Scientist: An aspartate sits on a strand among the hydrophobic side chains of this site. It belongs to our target, a putative sugar isomerase from Bacillota involved in processing exogenous sialic acid.

The target sequence is: MIFGNIKDWKKNGIFHQDAFVKAFAFLEKNVAGSIENDTYEIDGKAVYAMVMEKTTEPIEKRAPEAHVKYIDIQFVISGTEKMGFAVLSDQPVIKEDKLVEKDVVLFENEIMNESFAILSAGDYAVFYPEDVHRPLCQVENSETVKKIVVKIKA

The starting design, a 66-residue minibinder, is: MSELEKYLRKILEKLFDEEEADKLVEVIMKDEELRKRVAKAIEKSGGKNIAYFAFIIPKARRILNQ

The two are predicted to dock like this:
Amino acid sequence: MIFGNIKDWKKNGIFHQDAFVKAFAFLEKNVAGSIENDTYEIDGKAVYAMVMEKTTEPIEKRAPEAHVKYIDIQFVISGTEKMGFAVLSDQPVIKEDKLVEKDVVLFENEIMNESFAILSAGDYAVFYPEDVHRPLCQVENSETVKKIVVKIKA
Amino acid sequence: MSELEKYLRKILEKLFDEEEADKLVEVIMKDEELRKRVAKAIEKSGGKNIAYFAFIIPKARRILNQ
Repeated sequence: MIFGNIKDWKKNGIFHQDAFVKAFAFLEKNVAGSIENDTYEIDGKAVYAMVMEKTTEPIEKRAPEAHVKYIDIQFVISGTEKMGFAVLSDQPVIKEDKLVEKDVVLFENEIMNESFAILSAGDYAVFYPEDVHRPLCQVENSETVKKIVVKIKA
Repeated sequence: MSELEKYLRKILEKLFDEEEADKLVEVIMKDEELRKRVAKAIEKSGGKNIAYFAFIIPKARRILNQ
């Protein structure tokens, strides 16, 4: 998992791969936040983005999740989001298996060794398939977050 | 092909196309640790919860990309 800000993404050599270059170009183009909520193809099914507005919730209402097929780039346009993250354990407790239909596994809310990052406008987090993350947790109070999630086929 | 390998292939073909599933099966079956994890996943889930197999995939991909 990798955390950073849109202004400095080029300093990370791991992102110099074609799929990441296309993903961050899309994010840079849309930092002003006028983009409509929708799904956008960047490179067919290999790279696509989802733009959304969501309301943050208390951590106990947010399920930790992971993906198998796609890498996530979670980018905040506006608002503030607390993001939980953890290294995938050898024996996770699975709450819900939606892998076939949605490329998502939801875990039971109590996970070991979870850490948190606070993401605000311009911040991103990259989650690989082995990375557990808990998006849209509130900091103190619920608020609206506009965000882009870019999916890169792994 | 072993029963373990046939079962793993069946599961992976639900998630990936045939070519990608073939590559992943080959890597997993050649790695003793990953093969043992597949056997444990079948034992724990009765072979019905695909998500237990999903946690083997990131490890197999790291081997493929080396």

How do they meet?

Colleague: All the structures and binding outcomes here are computational estimates, and none has been measured. That aspartate, the target's Asp97, hydrogen-bonds with the backbone of binder Ile50 and Ala51 in helix 4. This helix lies across target Val68, Leu88, Ile94, Val105 and Pro129. Binder Leu15 and Phe16 meet target Lys69, while binder Arg37 and Arg62 form salt bridges with target Asp90 and Glu130, respectively.

Scientist: The first mutant combines Glu20→Ala and Arg37→Ser. Binder Glu20, in helix 2, grazes target Lys153 and Ala154, and Arg37, in helix 3, pairs with Asp90. What happens?

Colleague: The pair is predicted to be neutral, so the starting design stays. Neither new residue keeps a steady target contact, which suggests the salt bridge is dispensable here.

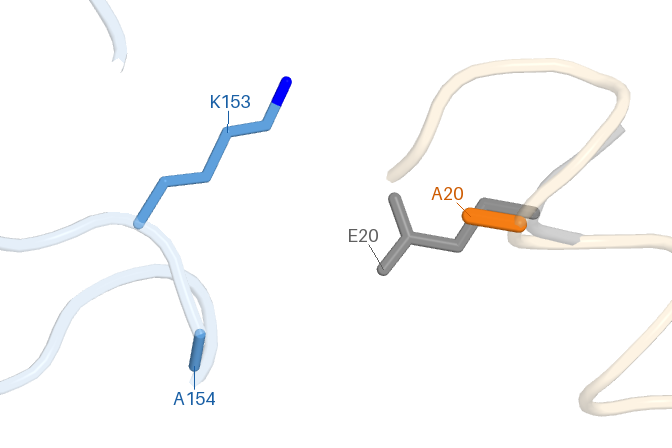
Glu20→Ala is shown with the old side chain gray, the new one orange, and target Lys153 and Ala154 blue. These views use one predicted model apiece and draw its polar contacts as dashes; some don't hold up in repeat predictions, and the text doesn't count them.

Scientist: What about Pro58→Val? This helix 4 proline rests against target Pro129 and Glu130.

Colleague: That change is predicted to be beneficial and gives the best design so far. Valine keeps both contacts and adds target Leu88, probably covering the hydrophobic patch more fully. Binder Arg61 also moves its hydrogen bond from the backbone of target Val68 to that of Ala154.

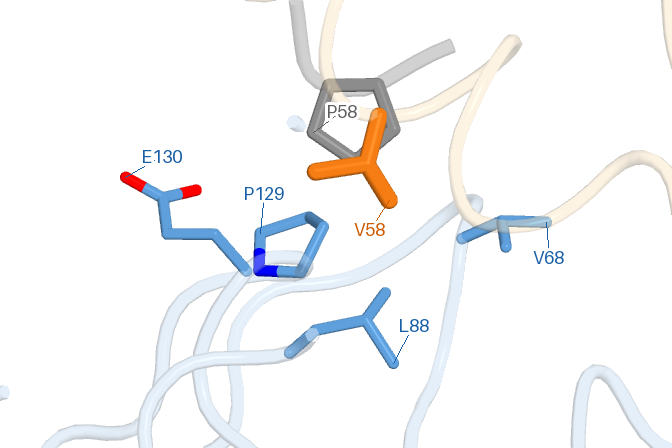
Pro58→Val appears with target Val68, Leu88, Pro129 and Glu130.

Scientist: Next are Leu15→Lys and Glu20→Ser. In helix 1, Leu15 touches target Leu99 and Val100 and makes a backbone hydrogen bond to Lys69. Glu20 just brushes target Lys153.

Colleague: Together they are predicted to be strongly deleterious, and the binder has no reliable placement. I suspect the charge introduced beside two hydrophobic residues, but the changes aren't separated.

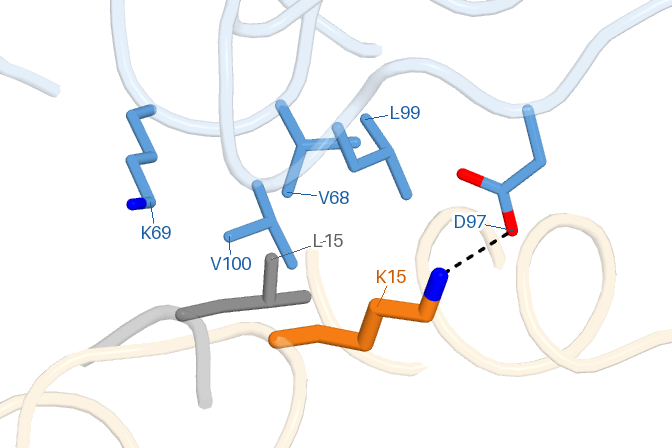
Leu15→Lys is drawn near target Lys69, Leu99 and Val100.

Scientist: And Phe16→Val with Arg61→Glu? The binder's loop residue Phe16 leans on target Lys69, while Arg61, in helix 4, touches Ala154 and bonds to its backbone.

Colleague: This mutant is predicted to be highly deleterious, with no dependable bound structure. Ala154 ends the target chain shown, so its carboxylate might repel a glutamate, though losing the aromatic ring could also matter.

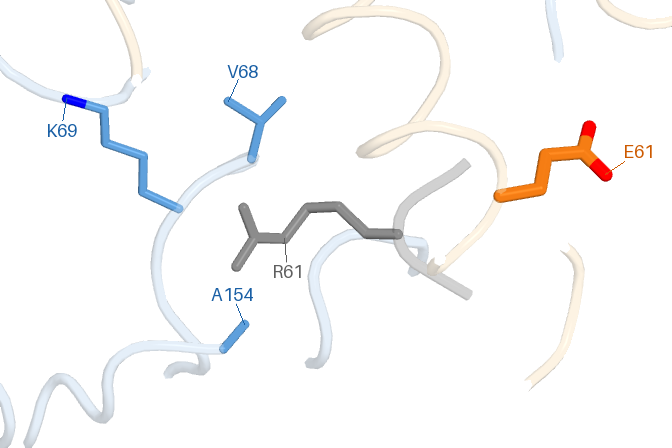
Arg61→Glu is overlaid on the earlier design's pose, beside target Val68, Lys69 and Ala154.

Scientist: How does Asn65→Lys fare? That asparagine, at the end of helix 4, has no steady target contact.

Colleague: It is predicted to be neutral and isn't kept. The lysine only skims target Ala154, and binder Arg61 regains a hydrogen bond to the backbone of target Val68, apparently to little effect.

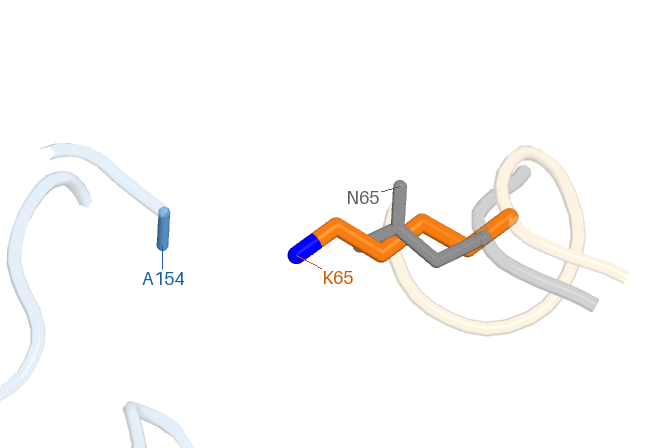
Asn65→Lys is shown beside target Ala154.

Scientist: Now take Arg37→Lys and Ile50→Pro. Arg37 has its salt bridge to target Asp90, and Ile50 its backbone hydrogen bond to Asp97.

Colleague: The combination is predicted to be beneficial, and both changes join Val58. Lysine preserves the salt bridge. Proline, lacking an amide hydrogen, loses the hydrogen bond and only lightly touches target Asp97, Leu99 and Val100. The contacts don't explain the gain. Proline may steady the start of helix 4, but neither change is isolated.

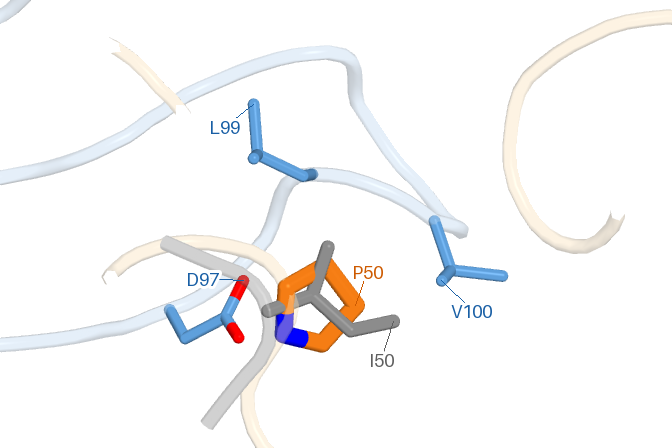
Ile50→Pro appears with target Asp97, Leu99 and Val100.

Scientist: What does Arg61→Phe do? The arginine currently hydrogen-bonds to the backbone of target Ala154.

Colleague: Against the best design so far, it is predicted to be severely deleterious. No trustworthy pose emerges. Phenylalanine, like glutamate earlier, lacks arginine's positive charge and hydrogen-bond donors, which this position probably needs.

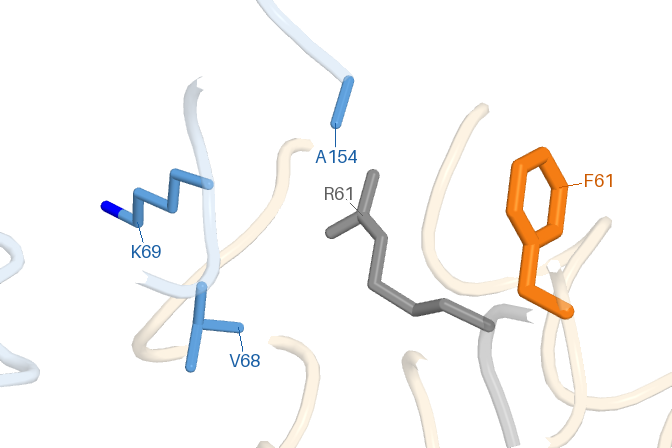
Arg61→Phe is drawn with target Val68, Lys69 and Ala154.

Scientist: Consider Lys14→Phe with Lys37→Asn. Lys14, in helix 1, grazes target Val100, and Lys37 pairs with Asp90.

Colleague: These are predicted to be strongly deleterious together, leaving the binding pose uncertain. Since serine at 37 is tolerated in the first mutant, losing the salt bridge seems an incomplete explanation. The new phenylalanine may contribute.

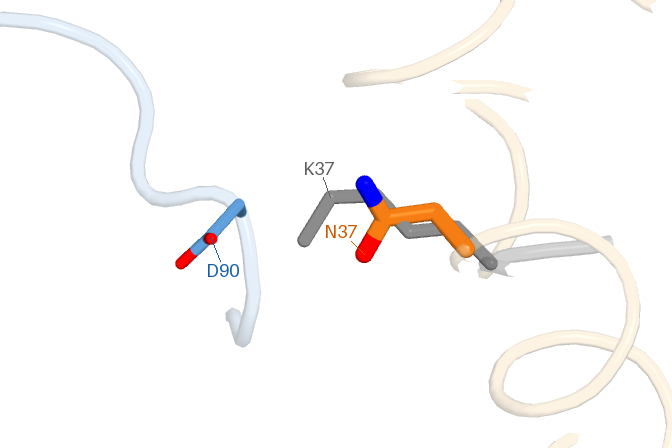
Lys37→Asn is shown with target Asp90.

Scientist: And Phe55→Asp? This helix 4 ring now lies against target Leu88, Ser89 and Asp90.

Colleague: The change is predicted to be deleterious. Aspartate retains only the Ser89 contact, and binder Ile57 loses touch with target Val68. A short acid presumably covers Leu88 poorly and may be repelled by Asp90.

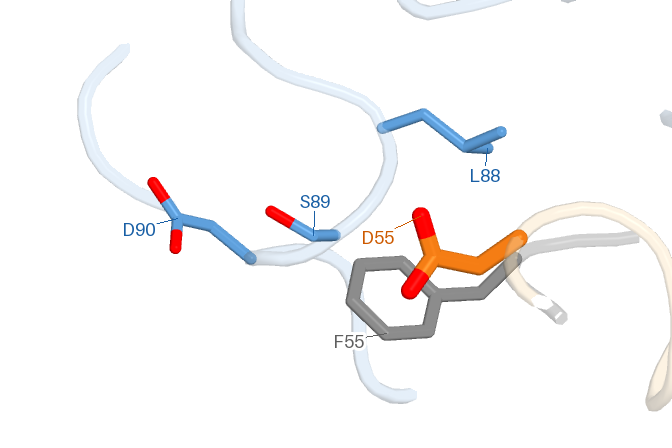
Phe55→Asp appears beside target Leu88, Ser89 and Asp90.

Scientist: What about Leu15→Val? The leucine still bonds to target Lys69 through its backbone and touches Leu99 and Val100.

Colleague: Valine is predicted to be neutral, so leucine stays. The hydrogen bond survives, and the smaller side chain settles against Lys69 instead. The particular contacts with Leu99 and Val100 therefore seem replaceable.

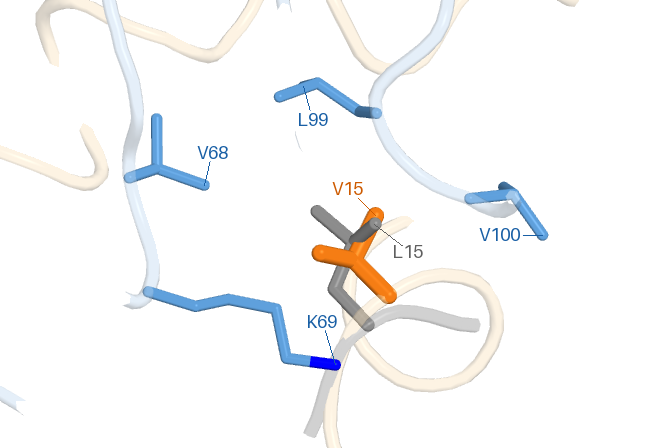
Leu15→Val is drawn among target Val68, Lys69, Leu99 and Val100.

Scientist: Next come Ala51→Gly and Ala54→Thr in helix 4. Ala51 nestles against target Ile94, Asp97 and Val105, with its backbone bond to Asp97. Ala54 scarcely reaches target Val68, Leu88 and Val105.

Colleague: This mutant is predicted to be beneficial and becomes the best design so far. Glycine keeps only the hydrogen bond, while threonine makes fuller contact with Val68, Leu88 and Val105. That added packing may outweigh the lost methyl group, although neither change appears alone.

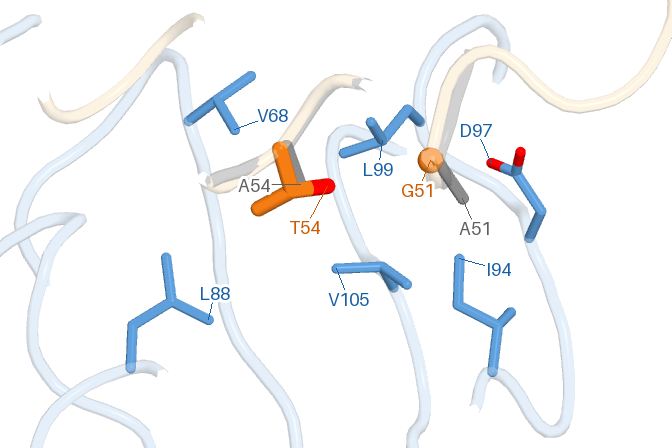
Ala51→Gly and Ala54→Thr are shown with target Val68, Leu88, Ile94, Asp97 and Val105.

Scientist: How about Phe16→Glu, where the binder's ring rests on target Lys69?

Colleague: It is predicted to be deleterious. Glutamate hardly touches Lys69, and binder Thr54 loses target Leu88, though Pro50 gains contact with Asp97. Packing along the lysine's hydrocarbon stem seems more useful than offering an opposite charge.

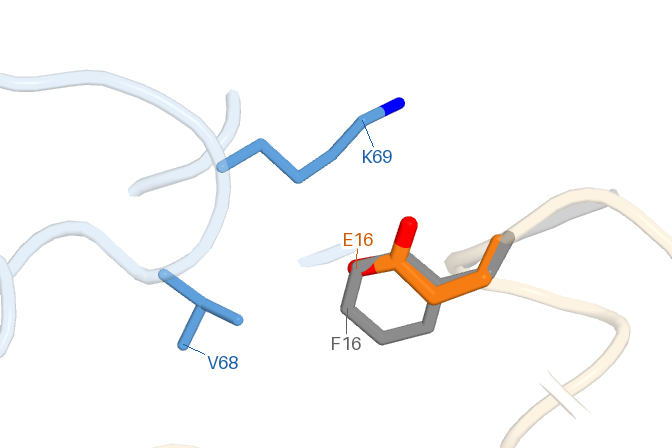
Phe16→Glu appears with target Val68 and Lys69.

Scientist: Then there is Gly51→Tyr with Tyr52→Val. Gly51 has the backbone bond to target Asp97, and its helix neighbour Tyr52 touches target Ile94.

Colleague: The pair is predicted to be highly deleterious, and the binder cannot be placed with confidence. Crowding at 51 or lost packing at 52 could be responsible.

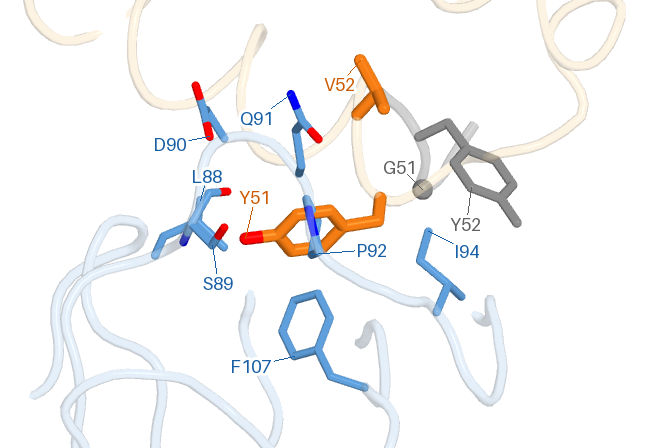
Gly51→Tyr and Tyr52→Val are overlaid on the earlier design's pose, near target Leu88, Pro92, Ile94 and Phe107.

Scientist: And Gly51→Tyr alone, replacing the same glycine bonded to target Asp97?

Colleague: That is also predicted to be strongly deleterious, again without a reliable pose. So tyrosine at 51 is enough to do the damage, probably because its ring cannot fit where the backbone approaches Asp97.

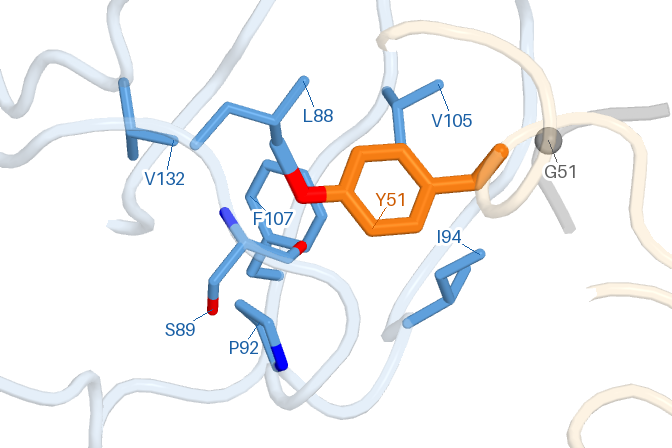
Gly51→Tyr is drawn near target Leu88, Ile94, Val105 and Phe107.

Scientist: What does Asn65→Lys do in the present background? The binder's asparagine still lacks a steady target contact.

Colleague: Here it is predicted to be beneficial, and it is kept. Lysine now hydrogen-bonds to the backbone of target Ala154. The difference from its earlier neutral outcome suggests that the intervening changes position the helix end more favorably.

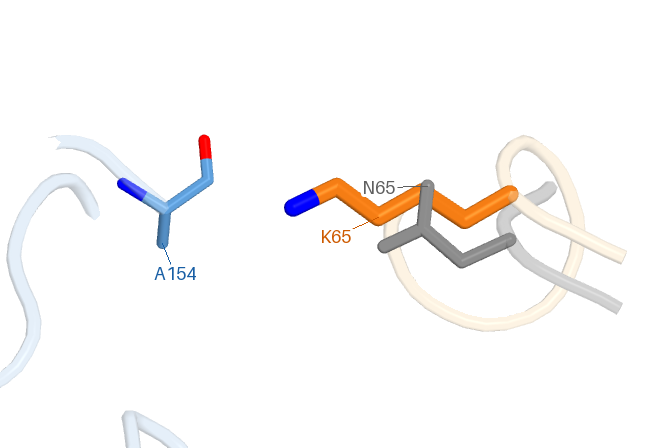
Asn65→Lys appears next to target Ala154.

Scientist: Now take Tyr7→Lys and Gly51→Ala. Tyr7, in helix 1, makes no lasting target contact, and Gly51 offers just its backbone bond to Asp97.

Colleague: Together they are predicted to be beneficial, so both carry forward. Alanine keeps the bond and recovers packing against target Ile94, Asp97 and Val105, while binder Asn49 gains contact with Asp97. A methyl group plausibly suits this tight space, but Lys7 could help indirectly.

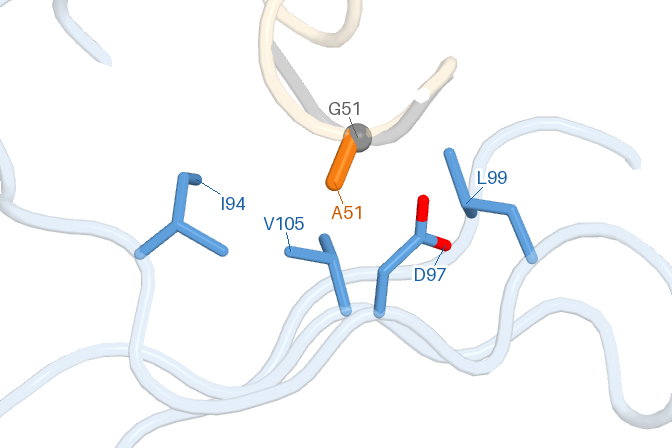
Gly51→Ala is shown with target Ile94, Asp97, Leu99 and Val105.

Scientist: What about Asn49→Met with Pro50→Arg? Asn49, in the loop before helix 4, rests on target Asp97, and Pro50 brushes Asp97, Leu99 and Val100.

Colleague: This mutant is predicted to be severely deleterious. Both new residues graze target Ile94, and arginine also skims Asp97. Binder Tyr52 gains target Asp90, but Ala51 loses its hydrogen bond and its packing against Asp97 and Val105. The start of the helix appears to shift out of place.

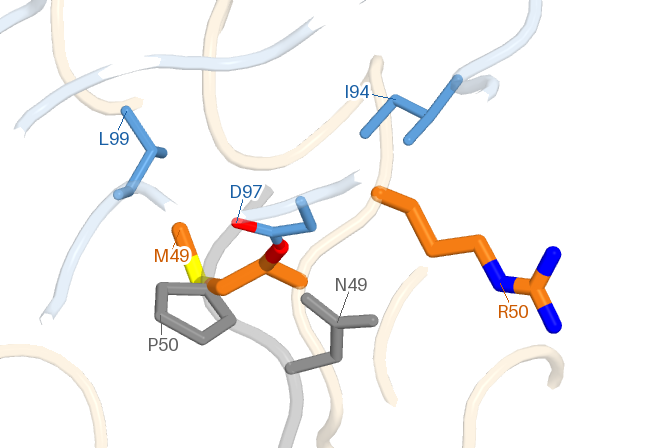
Asn49→Met and Pro50→Arg are drawn near target Ile94, Asp97 and Leu99, with the old binder overlaid on the new pose.

Scientist: Which design is best overall?

Colleague: The one carrying Tyr7→Lys, Arg37→Lys, Ile50→Pro, Ala54→Thr, Pro58→Val and Asn65→Lys, with alanine restored at 51. It is predicted to bind far better than the start, and its interface is modelled with confidence.

Its sequence is: MSELEKKLRKILEKLFDEEEADKLVEVIMKDEELRKKVAKAIEKSGGKNPAYFTFIIVKARRILKQ

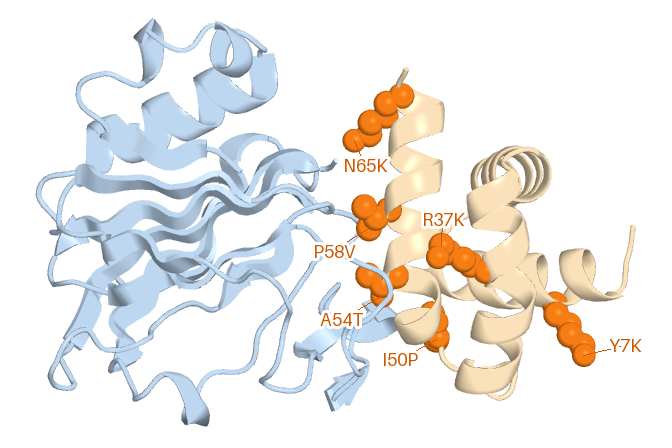
The whole final complex shows the target in pale blue and the binder in pale orange, with side chains that differ from the start as orange spheres.

Scientist: So what does this target want from a binder?

Colleague: The predictions favor a helix whose first turn presents a backbone hydrogen bond to target Asp97, from a small residue at binder position 51. Along that helix, they favor aromatic Phe55 over target Leu88 and compact, hydrophobic Val58 against Val68, Leu88 and Pro129. Binder Pro50 and Thr54 suit this arrangement, though each arrives with another change.

Near the target's terminal Ala154, they favor positively charged hydrogen-bond donors: Arg61 and, depending on background, Lys65. Beside target Lys69, they favor binder Phe16 and either leucine or valine at 15. Binder Lys37 and Arg62 supply salt bridges, although the first may be dispensable and the second is never varied.

They disfavor bulk at 51, acids at 16 or 55, phenylalanine at 61, and changes around 49 and 50 that pull the binder's backbone away from target Asp97.